# Substitutions in a nanobody against an ABC transporter domain-containing protein

The target is an ABC transporter domain-containing protein: MTITATSTSAPETERVEPEVLLDVRAISKSFGGRVVLNDMSMRVHAGEVVAFLGANGSGKSTTLRAVNGLIEADSGDIEITGVRLNEASSARKAEARRAAATVFQKIHLVPRRTALQNVCAGGFSRLPAWRSIPPLFGDELKEEAMACLERVGLADRAHDKAGSLSGGQQQRVAIARALCQRPRMILADEPVSALDPRAADDVMRLLRQLAVEEGLGVAAVLHQPQLARLYADRVIGLRDGHLVFDCPTAELDDTELAALYL

The starting nanobody, numbered sequentially rather than by an antibody scheme: EVQLVESGGGVVQPGGSLRLSCAASGFPDSIYDMYWYRQAAGIERELIARIYTFGYEYYVDSVKGRFTISRDNSENTMYLQMNSLRAEDTGLYYCAALTGEQNIRTRYRYWGQGTLVTVSS

Predicted starting complex, target first:
């Protein structure tokens, strides 16, 4: 018996639309009767950097906190990596939220631990059920954390205490810790607000490189529209909890931008 | 020249194990995601596992706990460790990879030729 079906065709190739990693649909949120978000919708695609712009109190950070579970929206739907959170079991919901790693303005590194030790904490959710035992991380997690540090350009500082690093370097360690979570996207809540201009530029360049080169989605709350113009693919303007515009960065109108802050 | 080459298929008894490999070469851009698909006779290809650059893993329910996907980014090689194999795991196993151009968001999925896995008594 002879099998003669040999294919000589070139490998199959198909064009694929970028995956929607985050789909926020008509979420609303009030605190003590004060409306902070009203019918807010937005998306983040794989490989896309989305910047949120607007004045303090406009709902930018509240949107990200609803996604990562720090607050619960009063209404609407959130879908992360194809999982609709309002329909998912608690276990499925937690798994979906781990795909969206958060980086905060206030860096929550442990200053007396090394950069490597801080980055290892990003992999904590993958430890065995006995993870309440004092953390004696395995060599595999340390190797993964080192690779994350290398990706942010800090492999040579891996054994330095986090407190000895500059603010910009500490933020890169925080990003490496987020990467060690094995995410599909990064939610960056004012990631550069406390940094000098050069360090802010370096951090935003890193976030864009992660999106373009590694296919991660990035959603960043920014105070400086010029950083959004340089590093974001799309900009979302918020005012008083309402979406005012959502457009490609190249189409951002200076008049419309200025109106956000009136 | 872009290539995805699967290997490691073969004949195995129920309850046995196999390890599949997929070697990627010739990609001009970064490989974002890699996939294993399975095609049984008369059935459409089904996704069974996928892995991303930073190691996020997805498994379809029918293989969870039995199959493990892994990836060596330095050699652009992906693996599928298949344990506790069952007759219904028989099929042609395809590797796929997602890539795209760095300056635009166009994405392309490339496919291998497949490696046959037969689980029989």

All structures and outcomes here are computed rather than measured, so read each change in binding as a prediction.

1. In the starting baseline, binder R50 in CDR2 forms a salt bridge with target E19 near target R184, and T106 in CDR3 rests on target R15. Would R50H+T106K make the binder better? Probably not; it looks far worse. No reliable binding position emerges. Histidine may give up the salt bridge while lysine repels R15, but the effects cannot be separated.

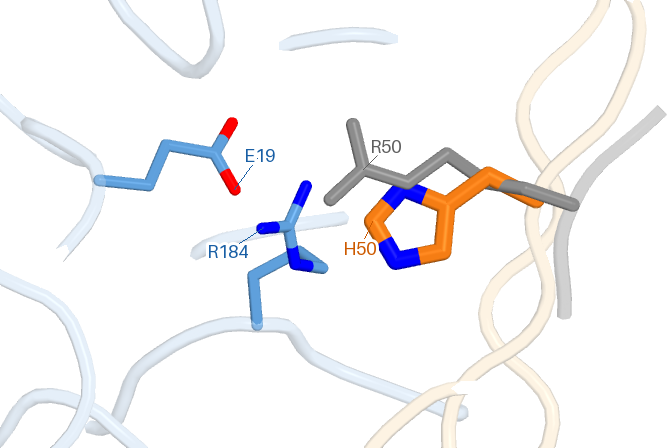
R50H beside target E19 and R184, with the old side chain gray, the new one orange and target residues blue. Throughout, dashed lines are the polar contacts of just the one model drawn; the description keeps to bonds found in a majority of the models.

2. Binder E57 in CDR2 pairs with target R182, and L98 in CDR3 touches target V16. Which tag fits E57Q+L98Y: better, worse or tie? Worse, by a large predicted margin, and the binder's placement becomes uncertain. Glutamine cannot keep the salt bridge, and tyrosine may be too bulky beside V16.

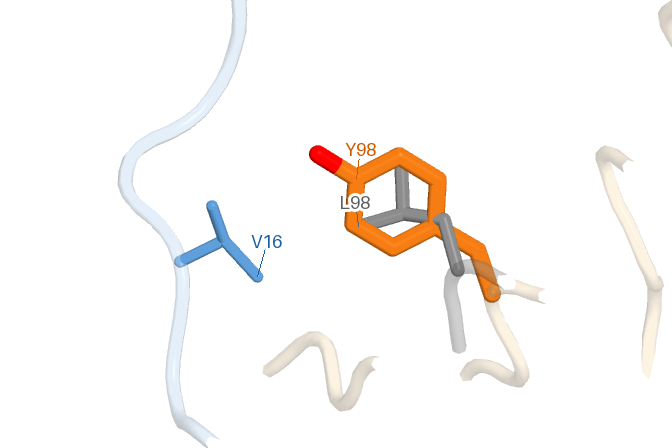
L98Y beside target V16.

3. Binder D33 in CDR1 sits near the like-charged target E19, and G55 in CDR2 grazes target R182. Is it true that D33Y+G55R would leave binding unaffected? No, predicted binding drops sharply, with no dependable model of the complex. Added bulk, or a positive charge next to R182, may outweigh any relief of the acidic repulsion.

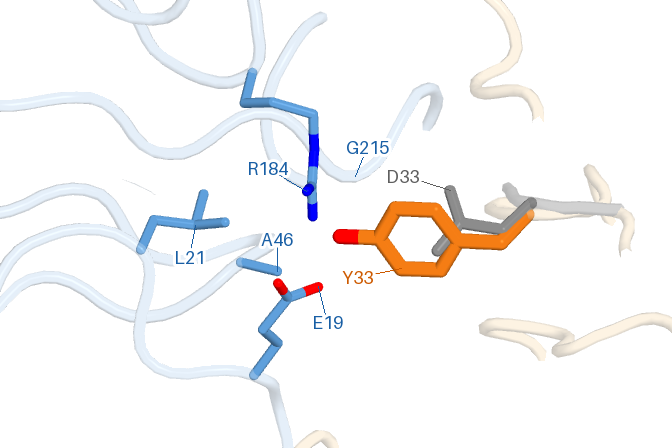
D33Y, laid onto the baseline's pose, with target E19, L21, A46, R184 and G215.

4. Binder Y32 in CDR1 hydrogen-bonds to the target's V212 backbone and lies against E213, E214 and G215. Binder F54 in CDR2 contacts target R151, L179, E214 and L216. Would Y32F+F54L make the binder better? Probably not; it looks unchanged, and the baseline stays. F32 keeps target E214 and G215, and L54 keeps E214 and L216. Binder E57 loses its salt bridge, but new contacts with target P18 and P11 may offset the losses.

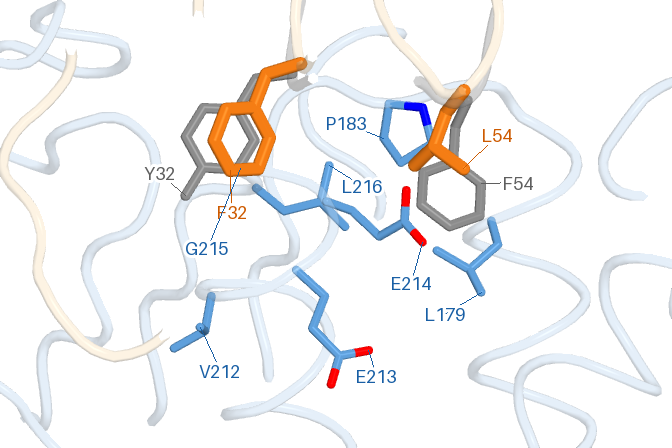
Y32F+F54L among target L179, P183, V212, E213, E214, G215 and L216.

5. Binder Y32 bonds to target V212, and Y110 in CDR3 leans on target T13. Is Y32F+Y110D better, worse or a tie? A predicted tie, so neither substitution is kept. D110 adds a hydrogen bond to T13, perhaps balancing the loss of those to target V212 and, from binder Y52, to target R184.

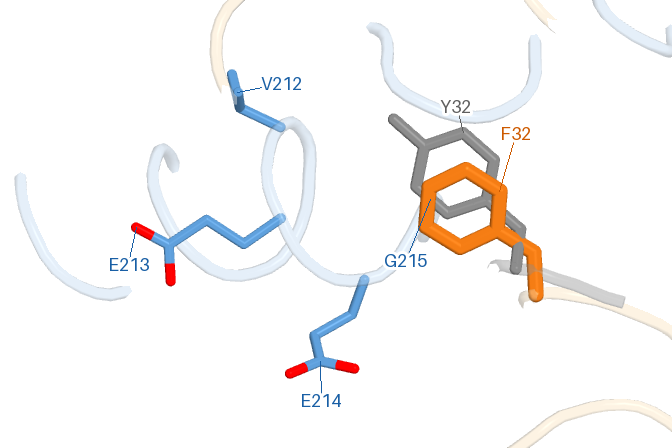
Y32F beside target V212, E213, E214 and G215.

6. In CDR2, binder Y56 lies against target A99, R182 and R184, while Y58 has no lasting contact. Is it true that Y56R+Y58E would leave binding unaffected? No, predicted binding rises, and this variant becomes the baseline. R56 keeps the packing and adds a salt bridge to target E95 and a hydrogen bond to the R182 backbone. E58 only brushes R184. Arginine's reach and charge offer a likely explanation, although neither substitution is tested alone.

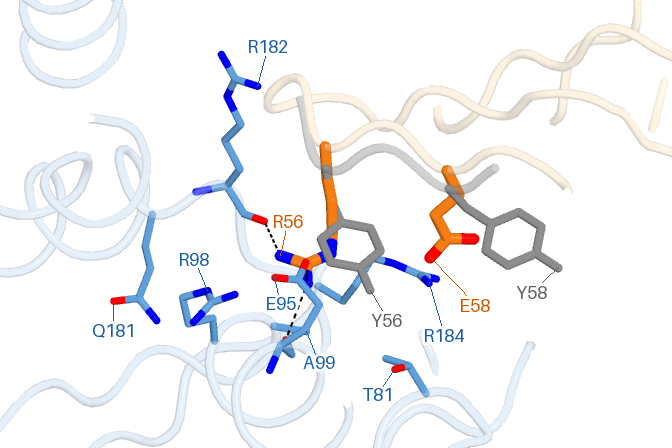
Y56R+Y58E with target E95, R98, A99, R182 and R184.

7. Binder T53 in CDR2 touches target E214 and bonds to its backbone, while F54 contacts target R151, L179, E214 and L216. Would T53S+F54L make the binder better? Probably, yes, and both substitutions join the baseline. S53 keeps the backbone bond and also hydrogen-bonds to the E214 side chain, while L54 settles against target P183, E214 and L216. F54L is also part of the tie in variant 4, so the gain may depend on serine's added bond or on how the smaller side chains fit together.

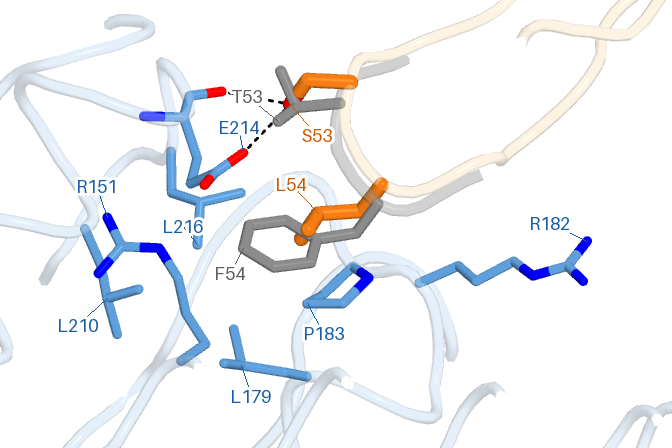
T53S+F54L with target R151, L179, P183, E214 and L216.

8. Binder E57 now only skims target R182. R107 in CDR3 shares a backbone hydrogen bond with target V16 and rests on V16 and P18. Which tag suits E57I+R107V: better, worse or tie? Worse, by prediction. I57 makes no lasting contact, V107 keeps the same partners, and binder R105 gains a salt bridge to target E48. These contacts do not explain the decline.

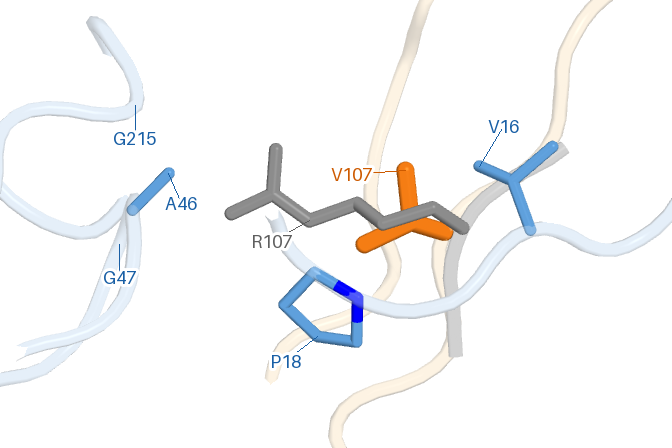
R107V with target V16, P18, A46, G47 and G215.

9. Binder L98 touches target V16, and Y110 lies on target T13. Is it true that L98M+Y110G would leave binding unaffected? No, modelled binding drops. M98 still meets V16, but G110 hardly reaches T13, and binder R109 stops packing against target E14. Glycine may loosen the stretch of CDR3 that runs along this target strand, though methionine could contribute.

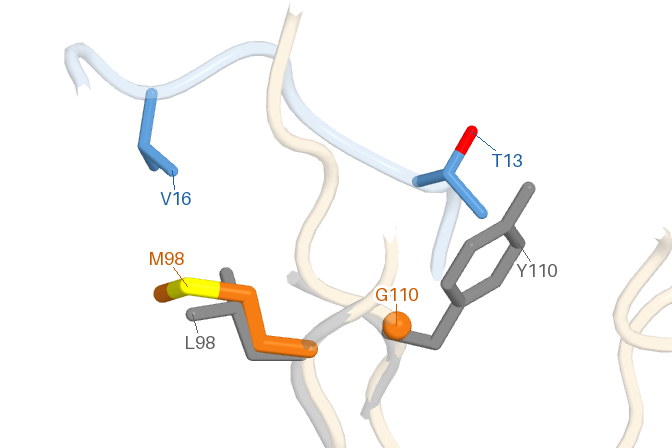
L98M+Y110G beside target T13 and V16.

10. Binder Y52 in CDR2 touches and hydrogen-bonds to target R184, while S53 bonds to target E214. Would Y52R+S53T make the binder better? Probably not; it looks worse. R52 forms a salt bridge to target E19, but binder R50 loses its own, and the new arginine lies against the like-charged R184. T53 gives up the bond to the E214 side chain. The variant seems to shed hydrogen bonds while merely relocating a salt bridge.

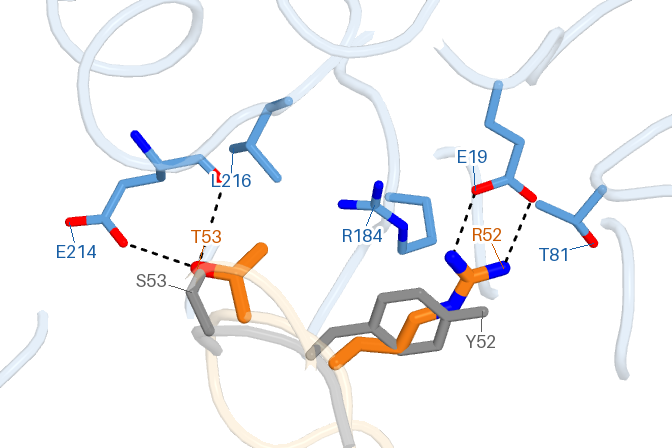
Y52R+S53T with target E19, T81, R184, E214 and L216.

11. Binder Y32 bonds to the backbone of target V212, and R107 lies along target V16 and P18. Is Y32F+R107V better, worse or a tie? Worse, in the prediction. F32 loses the hydrogen bond, while V107 retains its backbone bond and packing. Y32F appears in earlier ties and both R107V variants decline, which casts suspicion on valine, although its contacts reveal no cause.

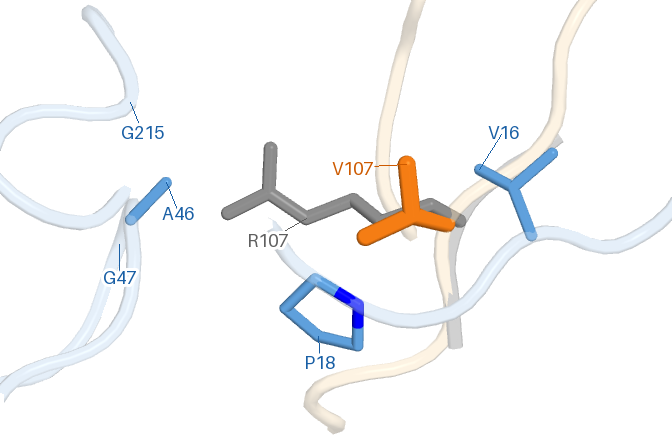
R107V near target V16, P18, A46, G47 and G215.

12. Binder R56 pairs with target E95 and contacts A99, R182 and R184. Binder R109 in CDR3 holds target E14 through a salt bridge and a backbone bond, and also touches V16. Is it true that R56W+R109L would leave binding unaffected? No, binding is expected to drop. The binder shifts, W56 rests on target R182 and P183, and L109 keeps only its backbone bond. The likely cost is that neither hydrophobic side chain can pair with a glutamate.

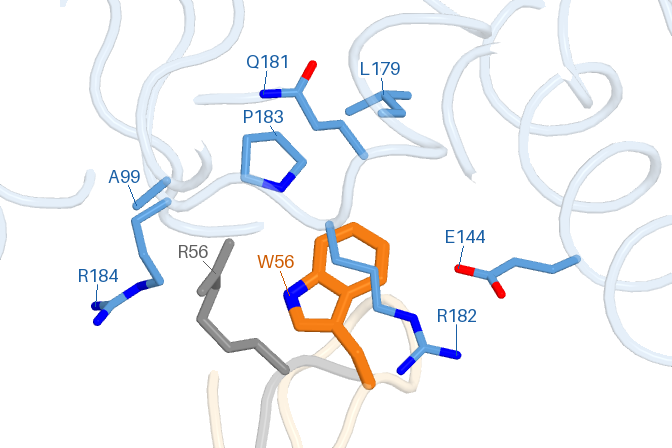
R56W with target A99, R182, P183 and R184.

13. Binder S53 hydrogen-bonds to target E214, and Y110 leans on target T13. Would S53R+Y110P make the binder better? Probably not; it looks much worse. The binder cannot be placed with confidence. Arginine may be too large here despite its complementary charge, and proline may distort CDR3 beside its paired backbone.

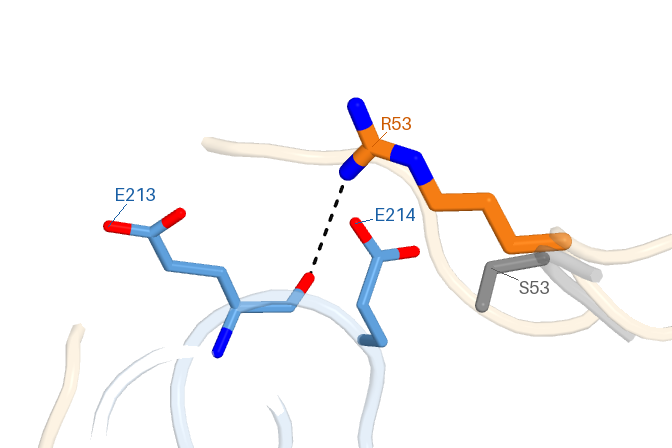
S53R beside target E213 and E214.

14. Binder Y32 contacts target V212, E214 and G215, while R105 in CDR3 just reaches target P18. Which tag fits Y32L+R105M: better, worse or tie? A computed tie, so the baseline stays. L32 touches only E214, and binder S30 loses its bond to the target's E213 backbone. M105 lies against target P18 and E48, which may compensate.

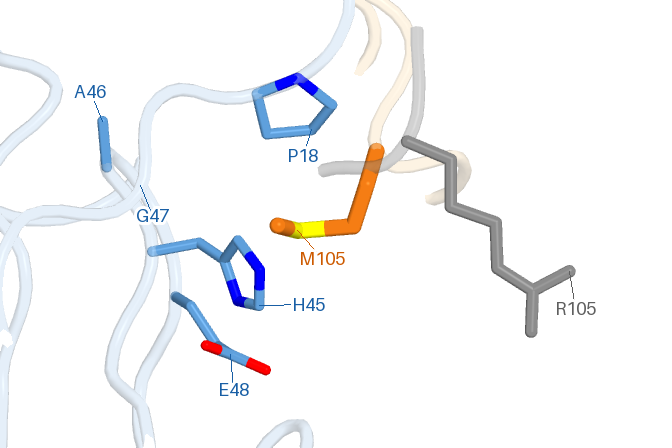
R105M with target P18, H45, A46, G47 and E48.

15. Binder Y32 rests on target E214 and G215, and Y108 in CDR3 covers target T13 and R15. Is it true that Y32D+Y108L would leave binding unaffected? No, predicted binding falls steeply, and no convincing arrangement of the complex appears. Aspartate may be repelled by target E213 and E214, while leucine may cover the strand less well than a ring does.

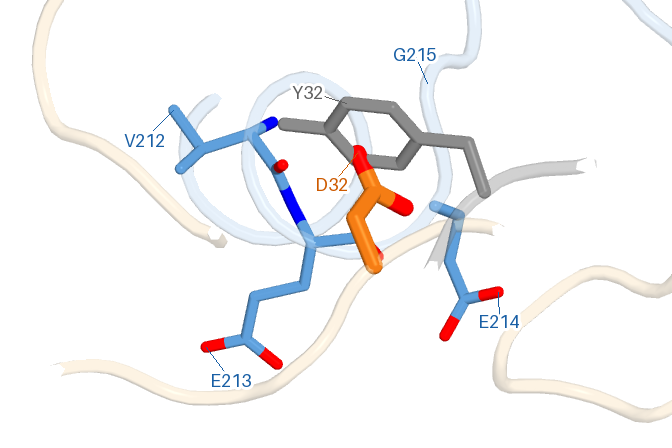
Y32D beside target V212, E213, E214 and G215.

The best design is variant 7, which carries T53S+F54L+Y56R+Y58E. It is predicted to be far better than the start, with moderate confidence in its modelled interface.

Its sequence: EVQLVESGGGVVQPGGSLRLSCAASGFPDSIYDMYWYRQAAGIERELIARIYSLGREEYVDSVKGRFTISRDNSENTMYLQMNSLRAEDTGLYYCAALTGEQNIRTRYRYWGQGTLVTVSS

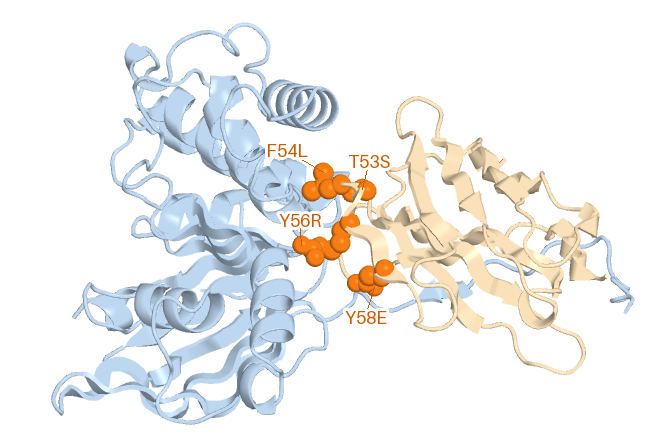
The whole final complex, with the target pale blue, the binder pale orange and side chains that differ from the start as orange spheres.

Against this target, the predictions favor a CDR2 that combines compact packing with well-placed charge. That means a small hydrogen-bonding residue at binder position 53 for target E214, leucine at 54 against target P183 and L216, and arginine at 56 reaching target E95. Binder E58 accompanies these with no clear contact role. The models also favor keeping binder R50 for target E19, Y52 for target R184, and G55, whose backbone bonds to target R182.

In CDR3, they favor R107 and R109 pairing their backbones with target V16 and E14, with R109 adding a salt bridge and L98, Y108 and Y110 packing along the same stretch. In CDR1, Y32 bonds to target V212, though phenylalanine or leucine can be tolerated in some combinations.

The predictions argue against an acid at binder position 32, added bulk at 33, 53, 55 or 98, arginine at 52, valine at 107, glycine or proline at 110, and removing the salt bridges at 50, 56 or 109. Because every variant changes two residues, each single-position preference remains an inference.